# How can an antibody hold an acidic, partly greasy helical surface?

What does this site ask of a binder? The target is an Hpt domain-containing protein from Sulfurimonas; such domains relay phosphate in bacterial signalling. The site crowds acids (Asp9, Asp12, Glu13, Asp15, Asp17, Asp20) around greasy Leu14, Phe16 and Ile24, with Lys8 and polar Asn64 nearby. A binder must answer the negative charge while still burying the greasy patches.

Target sequence: MNYLINLKDIADELDFDVEDVEMIMDSFMEESKSNLKQLKIAVESNDIEQITQSSHAIKGSASNILLNDITSAAKEIEDNTREGNSIDYMGKYIKLEKLLQGLIDEE

The starting design is an antibody Fv, numbered sequentially along each chain.

Starting sequence: VH: EVQLQQSGPELVKPGASVKMSCKASGYIYKYATMNWVKQSHGKSLEWIGRIRLFDGKTFYNQKFKGKATLTVDKSSRTAHMELRSLTSADSALYFCVRREGISGSLEDYWGQGTTVTVSS VL: DILLTQSPAILSVSPGERVSFSCRASQSISKYLHWYQQRTNGSPRLVIKYASTLASGIPSRFSGSGSGTDFTLSINSVESEDIADYYCQQSDDRPRTFGGGTKLEIK

Folding the sequences together gives this model.
Amino acid sequence: MNYLINLKDIADELDFDVEDVEMIMDSFMEESKSNLKQLKIAVESNDIEQITQSSHAIKGSASNILLNDITSAAKEIEDNTREGNSIDYMGKYIKLEKLLQGLIDEE
Amino acid sequence: EVQLQQSGPELVKPGASVKMSCKASGYIYKYATMNWVKQSHGKSLEWIGRIRLFDGKTFYNQKFKGKATLTVDKSSRTAHMELRSLTSADSALYFCVRREGISGSLEDYWGQGTTVTVSS
Amino acid sequence: DILLTQSPAILSVSPGERVSFSCRASQSISKYLHWYQQRTNGSPRLVIKYASTLASGIPSRFSGSGSGTDFTLSINSVESEDIADYYCQQSDDRPRTFGGGTKLEIK
């Protein structure tokens, strides 16, 4: 995949080769596609437990590779479900989806 | 909080080998690495190499290839460095250093150092 | 190997004075320059990362600047606890290298 973010910054922080980071990013994108699909379904069906679980999974994997904006967006969804708050989860899902789509050049 | 505990001082003869340890307490970040740094008395710090804790993959400063060997034991949360064919030039303070991200803020954690003294 | 030249070897200042440490790289290292503090009998501690970002737990009197080949660490009002050796370290290319250090003394 062609990533739009600076993989060298992540590689330097993790003390990895850029090639290793690219492999980890590829795996993260595949995992996140699956978790986003589950999150969308959960939001559409108002399944709060599944919203929590899906957002927690995205938060965890994004934080491991220092994707801070994605981590924060996923954390916001997770925290609100755990606190029982009634918010626009579909809007938060769309924001998270856009952040994930923004990592790659789909040309 | 991560703390790194290094093994105690070593007094060894020329030609011998020494294996020192660095044990982490607390949470181990999935992609954490252990770096090793040599500090000679009155001299600048030298990076020896690093080992990735999750898969054991190493990278060495060419200057230390053949001298240093890095390993990790994930079950005991302990990294090791072996120095072989010791000479007086190897007498130094050796640090382990762990880098990890916590809540999007990457931090260095340094051990207290292991002193190696090579004397005849 | 990328050579880092620190100057001066010793800085002697009075408490409350501003002090600056210089680090020069033998080739451009972009922002991949970090500063460490080492007190007598202590382990190094990260002070500034990526040329200008203050490390966690470091007082705001510390700051860093520079890019490319010339980098500066500054303490805007020196305190007695700042007595230490200061090292720059680059992570742009392997092997990672350190400067020779600058000793900070209080008059």

How does it engage the site? In the model, heavy-chain Tyr31 packs against Phe16, Ile24 and Asn64, while heavy-chain Arg50 and light-chain Arg94 pair with Asp15. Light-chain Tyr32 and Tyr50 cover Asp9, Asp12 and Glu13.

Structures and binding changes alike are computed by a model that judges predicted interfaces; none is measured.

## Heavy-chain Asp108Tyr

Is heavy-chain Asp108Tyr, a swap in CDR-H3, likely to be harmful to binding?

Result: No, it is predicted to be about neutral, and the current lead stays. Asp108 has no steady target contact, and Tyr108 only grazes Glu13. Light-chain Tyr50 loses its hydrogen bond to the Glu13 backbone. So slight a new contact probably adds little.

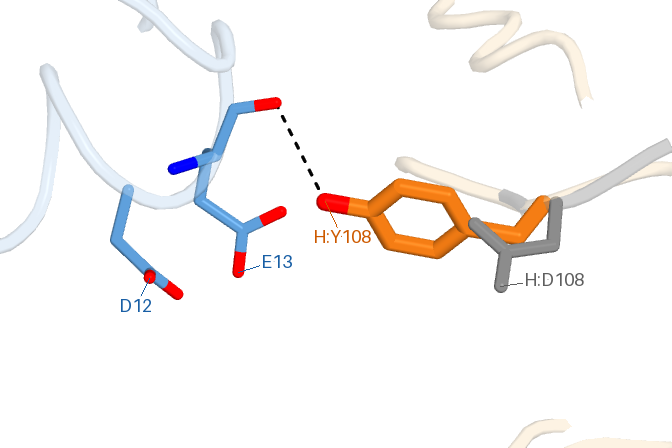
Heavy-chain Asp108Tyr near target Asp12 and Glu13, with the old side chain gray, the new one orange and target residues blue. The close-ups each come from a single predicted structure, whose polar contacts are dashed; the text follows the consensus of the predictions, so the two can differ.

## Light-chain Arg94Lys

What does light-chain Arg94Lys, in CDR-L3, do to affinity for the target?

Result: It leaves predicted affinity about unchanged, so the swap is not kept. Arg94 hydrogen-bonds to the Asp15 backbone and forms salt bridges with Asp15 and Asp17; Lys94 keeps only the one with Asp17. Heavy-chain Thr33 gains a hydrogen bond to Asp15. Retaining the positive charge probably helps.

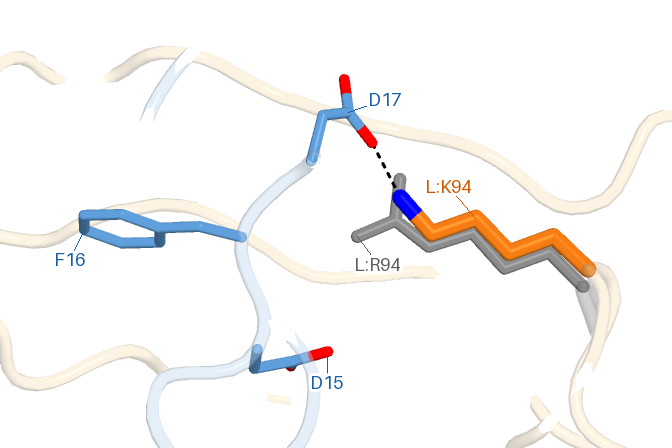
Light-chain Arg94Lys beside target Asp15, Phe16 and Asp17.

## Heavy-chain Lys57Leu

Would you say the heavy-chain Lys57Leu variant, in CDR-H2, is a gain or a loss for binding?

Result: Seemingly neither; the model predicts a wash, and the current lead stands. Lys57 has a salt bridge with Asp20, whereas Leu57 has no steady target contact. Heavy-chain Asn35 also loses its hydrogen bond to Asp15. These losses would suggest harm, so the contacts do not explain the result.

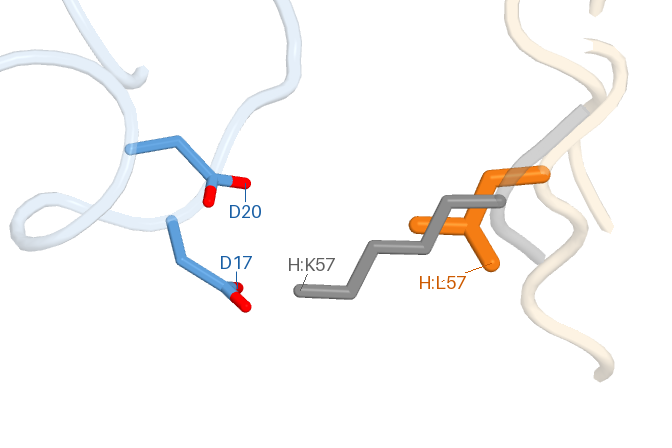
Heavy-chain Lys57Leu near target Asp17 and Asp20.

## Heavy-chain Tyr31Thr

Is heavy-chain Tyr31Thr, in CDR-H1, likely to be harmful to binding?

Result: Yes, it is predicted to be harmful, and the swap is dropped. Tyr31 packs against Phe16, Ile24, Asn64 and Ile65. The model cannot place the variant reliably, so Thr31's contacts are unknown. Threonine is small and has no aromatic ring, which probably leaves the greasy patch poorly covered.

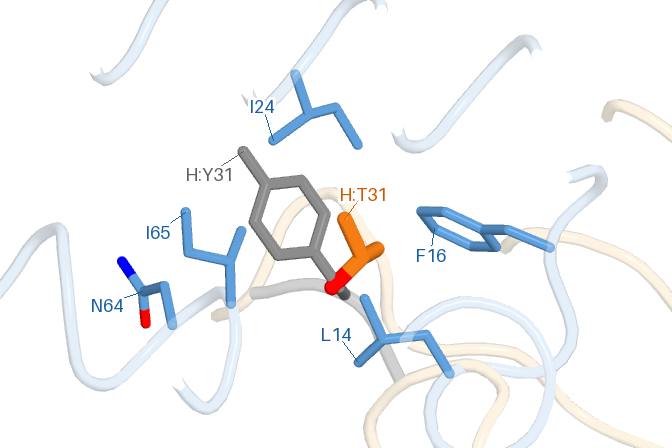
Heavy-chain Tyr31Thr, laid onto the earlier design's pose, near target Leu14, Phe16, Ile24, Asn64 and Ile65.

## Heavy-chain Asn35Arg

What does heavy-chain Asn35Arg, in CDR-H1, do to affinity for the target?

Result: It raises predicted affinity by a large margin, and the variant becomes the current lead. Asn35 hydrogen-bonds to Asp15; Arg35 forms a salt bridge with that same acid. Light-chain Tyr50 loses its hydrogen bond to the Glu13 backbone, evidently a tolerable cost. Placing positive charge against Asp15 is the likely reason.

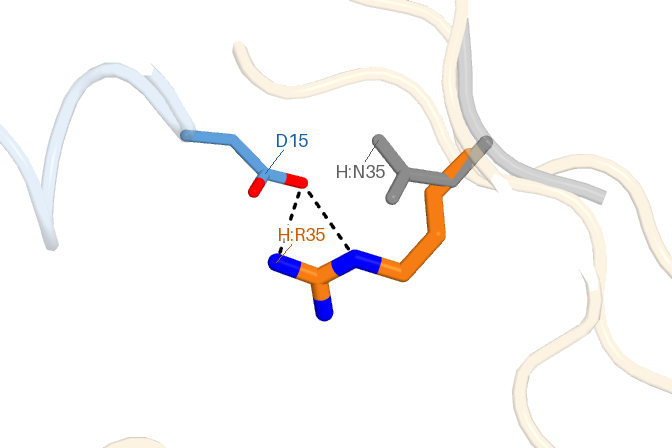
Heavy-chain Asn35Arg facing target Asp15.

## Heavy-chain Gly101Asn

Would you say the heavy-chain Gly101Asn variant, in CDR-H3, is a gain or a loss for binding?

Result: Seemingly a gain, a plain one by prediction, and it is carried forward as the current lead. Gly101 has no steady target contact, while the Asn101 side chain hydrogen-bonds to the Ser63 backbone. Glycine has no side chain to offer, so the new polar contact probably accounts for the improvement.

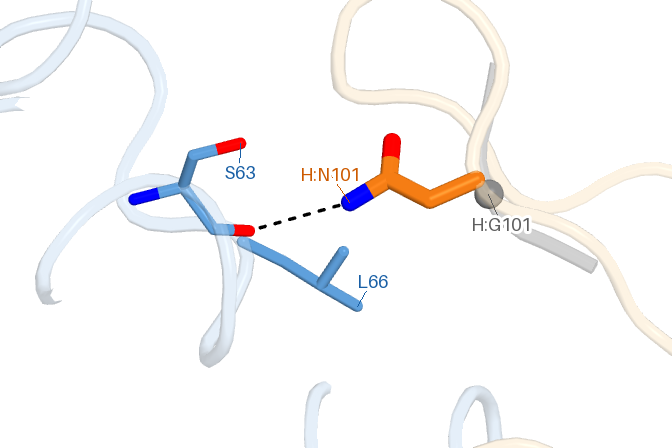
Heavy-chain Gly101Asn near target Ser63 and Leu66.

## Heavy-chain Arg50Phe

Is heavy-chain Arg50Phe, in CDR-H2, likely to be harmful to binding?

Result: Yes, it is predicted to be harmful, and the current lead stays. Arg50 packs against Asp15 and hydrogen-bonds to its backbone; Phe50 keeps only the packing. Heavy-chain Thr33 shifts its contacts from Phe16 to Asp15, and light-chain Arg94 loses its salt bridge with Asp15. An uncharged, greasy ring is probably a poor partner for this acid.

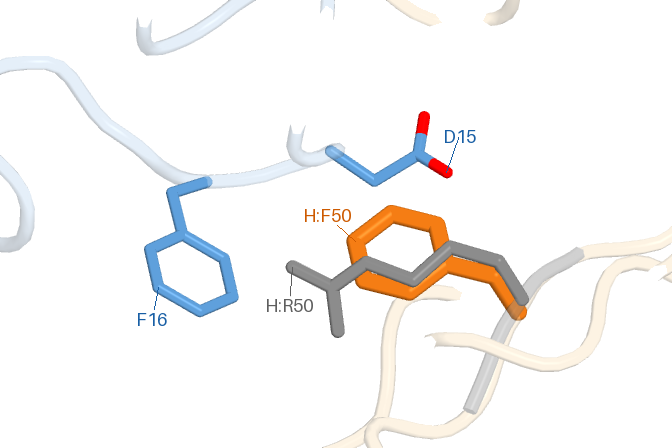
Heavy-chain Arg50Phe near target Asp15 and Phe16.

## Light-chain Arg94Ile

What does light-chain Arg94Ile, in CDR-L3, do to affinity for the target?

Result: It lowers predicted affinity, so the swap is not kept. Arg94's salt bridges with Asp15 and Asp17 vanish, and Ile94 has no steady target contact. Light-chain Tyr32 stops packing on Asp12, and light-chain Arg96 loses a hydrogen bond to that residue's backbone. A nonpolar side chain probably sits badly among these acids.

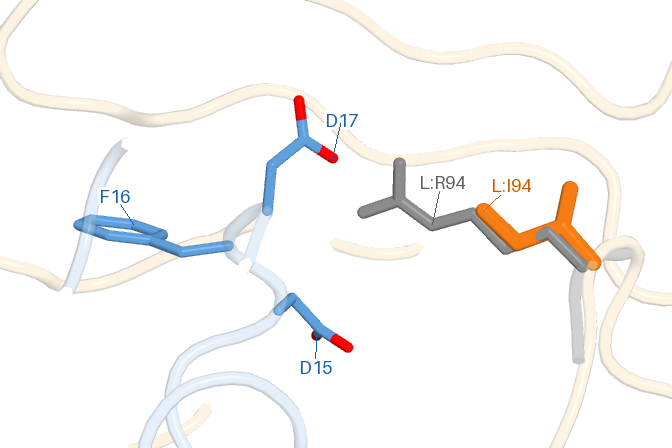
Light-chain Arg94Ile beside target Asp15, Phe16 and Asp17.

## Light-chain Arg96Met

Would you say the light-chain Arg96Met variant, in CDR-L3, is a gain or a loss for binding?

Result: Seemingly neither; the predicted change is a wash, and the current lead is retained. Arg96 has salt bridges with Asp12 and Asp15 and a hydrogen bond to the Asp12 backbone, while Met96 makes only marginal contact with Asp15. So much lost contact at so little predicted cost is not explained by the structures.

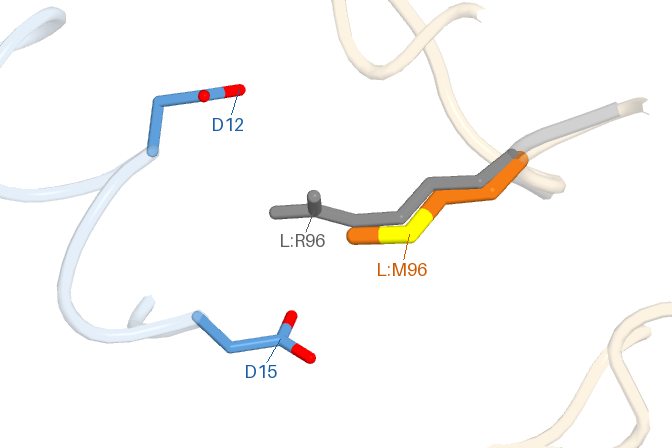
Light-chain Arg96Met near target Asp12 and Asp15.

## Light-chain Tyr32Trp

Is light-chain Tyr32Trp, in CDR-L1, likely to be harmful to binding?

Result: Yes, it is predicted to be harmful, and the swap is dropped. Tyr32 packs on Lys8 and Asp12 and hydrogen-bonds to Asp9. Trp32 packs on Asp9 and Asp12 without that hydrogen bond. Light-chain Tyr50 and Ser91 also lose hydrogen bonds to Asp12. The bulkier side chain probably disturbs its neighbours.

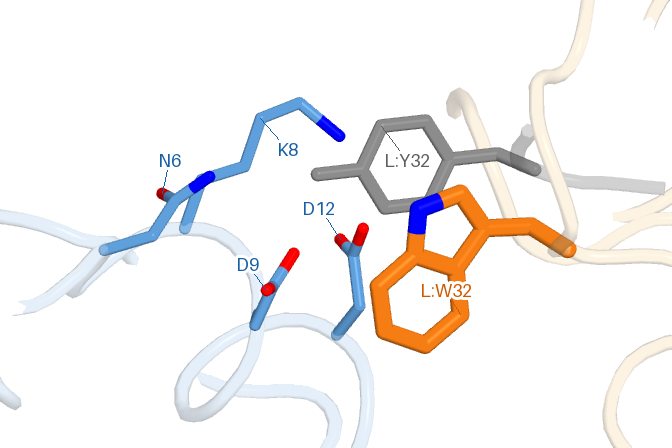
Light-chain Tyr32Trp near target Asn6, Lys8, Asp9 and Asp12.

## Light-chain Tyr50Glu

What does light-chain Tyr50Glu, in CDR-L2, do to affinity for the target?

Result: It lowers predicted affinity, and the current lead stays. Tyr50 packs on and hydrogen-bonds to both Asp12 and Glu13. Glu50 instead puts a negative charge close to Asp9, Asp12 and Glu13, where repulsion between like charges is the probable problem.

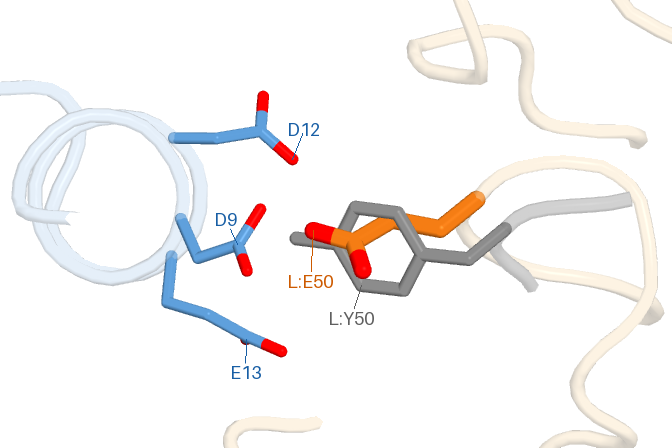
Light-chain Tyr50Glu near target Asp9, Asp12 and Glu13.

## Heavy-chain Tyr29Arg and Asn101Asp with light-chain Ser91Ala

Would you say a variant joining heavy-chain Tyr29Arg and Asn101Asp with light-chain Ser91Ala is a gain or a loss for binding?

Result: Seemingly a loss, and a large one by prediction; none of the three is kept. Tyr29 gives up its contacts with Leu14 and Asn64, though Arg29 hydrogen-bonds to the Ser63 backbone. Asp101 lacks Asn101's bond to that backbone, and Ala91 lacks Ser91's hydrogen bond to Asp12. The swaps come together, so the blame cannot be divided.

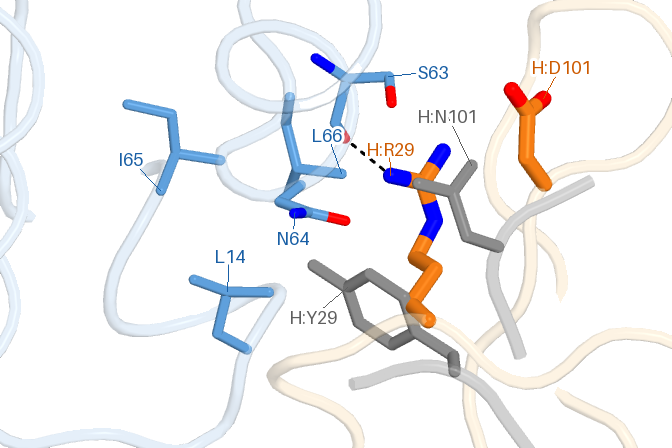
Heavy-chain Tyr29Arg and Asn101Asp near target Leu14, Ser63, Asn64, Ile65 and Leu66.

## Heavy-chain Arg99Thr and Leu106Ile with light-chain Asp93Ser

Is a variant joining heavy-chain Arg99Thr and Leu106Ile with light-chain Asp93Ser likely to be harmful to binding?

Result: No, it is predicted to be beneficial, a plain gain, and all three swaps enter the current lead. Arg99 loses a salt bridge with Glu13, and Thr99 has no steady target contact. Ile106 packs on Glu13, Leu14 and Leu66 just as Leu106 does. Light-chain position 93 has no steady contact either way. The contacts do not explain the gain, and no single swap can claim it.

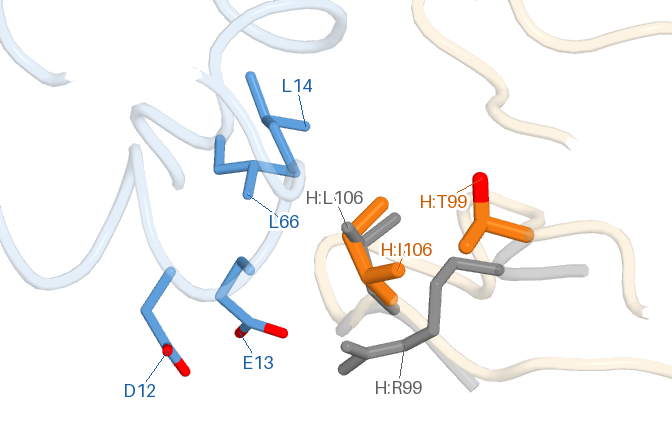
Heavy-chain Leu106Ile and Arg99Thr near target Asp12, Glu13, Leu14 and Leu66.

## Heavy-chain Phe54Leu

What does heavy-chain Phe54Leu, in CDR-H2, do to affinity for the target?

Result: It leaves predicted affinity about unchanged, so the swap is not carried forward. Phe54 packs on Phe16, and Leu54 has no steady target contact. That packing seems to contribute little, perhaps because other heavy-chain residues also cover Phe16.

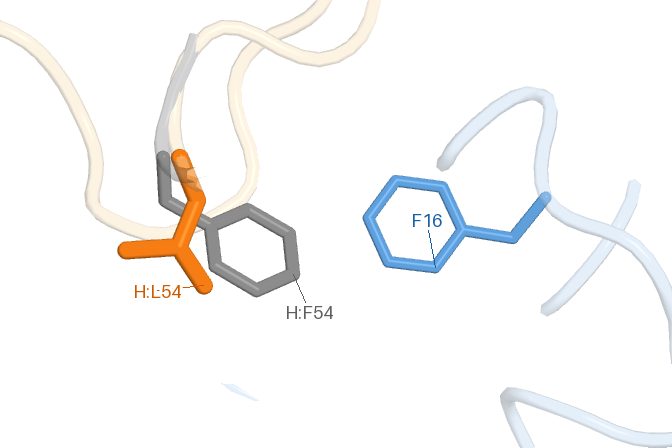
Heavy-chain Phe54Leu near target Phe16.

## Light-chain Arg94Gln

Would you say the light-chain Arg94Gln variant, in CDR-L3, is a gain or a loss for binding?

Result: Seemingly neither; a wash by prediction, and the current lead stays. Arg94's salt bridges with Asp15 and Asp17 are gone, and Gln94 makes only a faint contact with Asp15. The backbone of light-chain Asp92 gains a hydrogen bond to Lys8. Glutamine is uncharged but polar, which may be enough here.

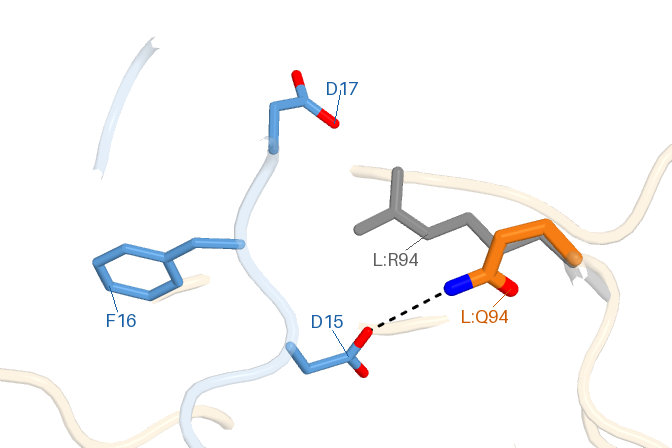
Light-chain Arg94Gln beside target Asp15, Phe16 and Asp17.

## Light-chain Lys49Tyr

Is light-chain Lys49Tyr, a framework swap, likely to be harmful to binding?

Result: Yes, it is predicted to be very harmful, and Lys49 stays. Lys49 has a salt bridge with Glu13; Tyr49 has no steady target contact. Light-chain Tyr50 and heavy-chain Asn101 gain hydrogen bonds to Glu13, but heavy-chain Tyr29 loses its contacts with Asn64. Losing a positive charge beside Glu13 is the likeliest cause.

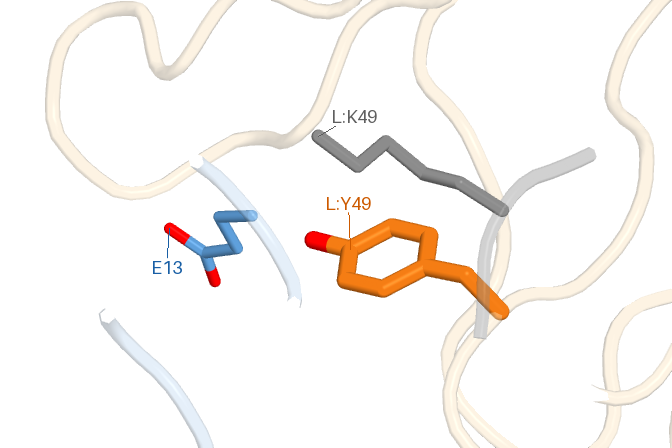
Light-chain Lys49Tyr near target Glu13.

## Light-chain Tyr50Trp

What does light-chain Tyr50Trp, in CDR-L2, do to affinity for the target?

Result: It leaves predicted affinity about unchanged, and the current lead stands. Tyr50 packs on Asp12 and Glu13; Trp50 packs on Asp9 and Glu13. Both hydrogen-bond to Asp12, though Trp50 loses the bond to the Glu13 backbone. One uncharged aromatic probably substitutes adequately for another.

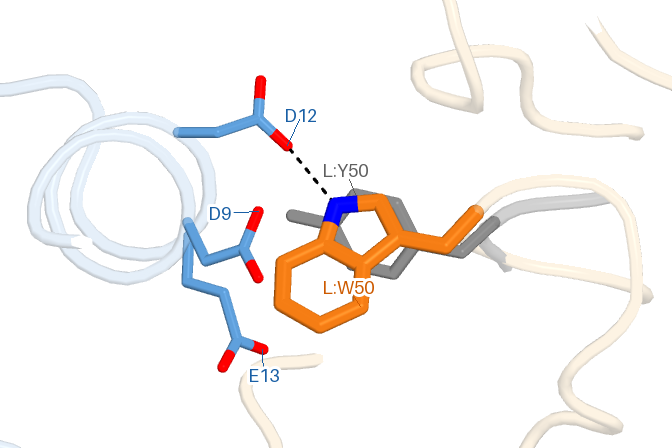
Light-chain Tyr50Trp near target Asp9, Asp12 and Glu13.

## The overall best design

Which design finishes ahead? It is the one carrying heavy-chain Asn35Arg, Gly101Asn, Arg99Thr and Leu106Ile with light-chain Asp93Ser. It is predicted to bind far better than the start.

Final sequence: VH: EVQLQQSGPELVKPGASVKMSCKASGYIYKYATMRWVKQSHGKSLEWIGRIRLFDGKTFYNQKFKGKATLTVDKSSRTAHMELRSLTSADSALYFCVRTENISGSIEDYWGQGTTVTVSS VL: DILLTQSPAILSVSPGERVSFSCRASQSISKYLHWYQQRTNGSPRLVIKYASTLASGIPSRFSGSGSGTDFTLSINSVESEDIADYYCQQSDSRPRTFGGGTKLEIK

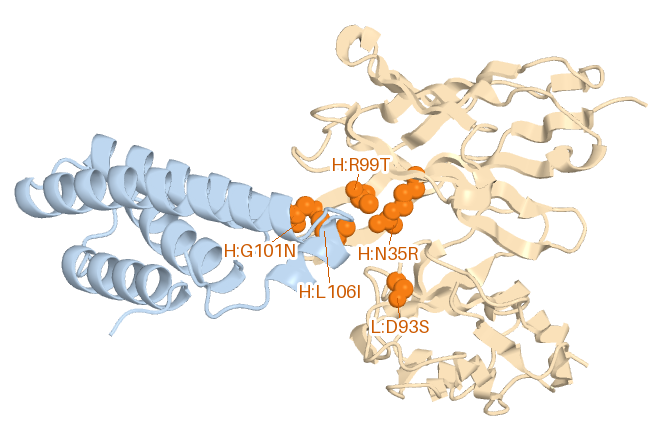
The whole final complex, target pale blue and binder pale orange, with side chains that differ from the start as orange spheres.

## What does this target want from a binder?

The predictions favor positive charge at chosen points: arginine at heavy-chain 35 and 50 against Asp15, and lysine at light-chain 49 against Glu13. Not every salt bridge matters equally, since heavy-chain Lys57 and light-chain Arg96 can be replaced at little predicted cost. Light-chain 94 accepts arginine, lysine or glutamine, but not isoleucine, so polarity seems to matter more there than charge.

Where do rings belong? Heavy-chain 31 favors tyrosine over threonine on the greasy patch, while heavy-chain 54 tolerates leucine. Light-chain 32 favors tyrosine over tryptophan; light-chain 50 accepts either, but not glutamate.

What about the edge near Ser63? Asparagine at heavy-chain 101 is favored over glycine. Aspartate there, arginine at heavy-chain 29 and alanine at light-chain 91 are suspect only as a group. The benefit of the swaps at heavy-chain 99 and 106 and light-chain 93 is likewise shared and unexplained.

What should be avoided? Chiefly, negative charge facing the acids at light-chain 50, and greasy replacements for heavy-chain Arg50 or light-chain Arg94.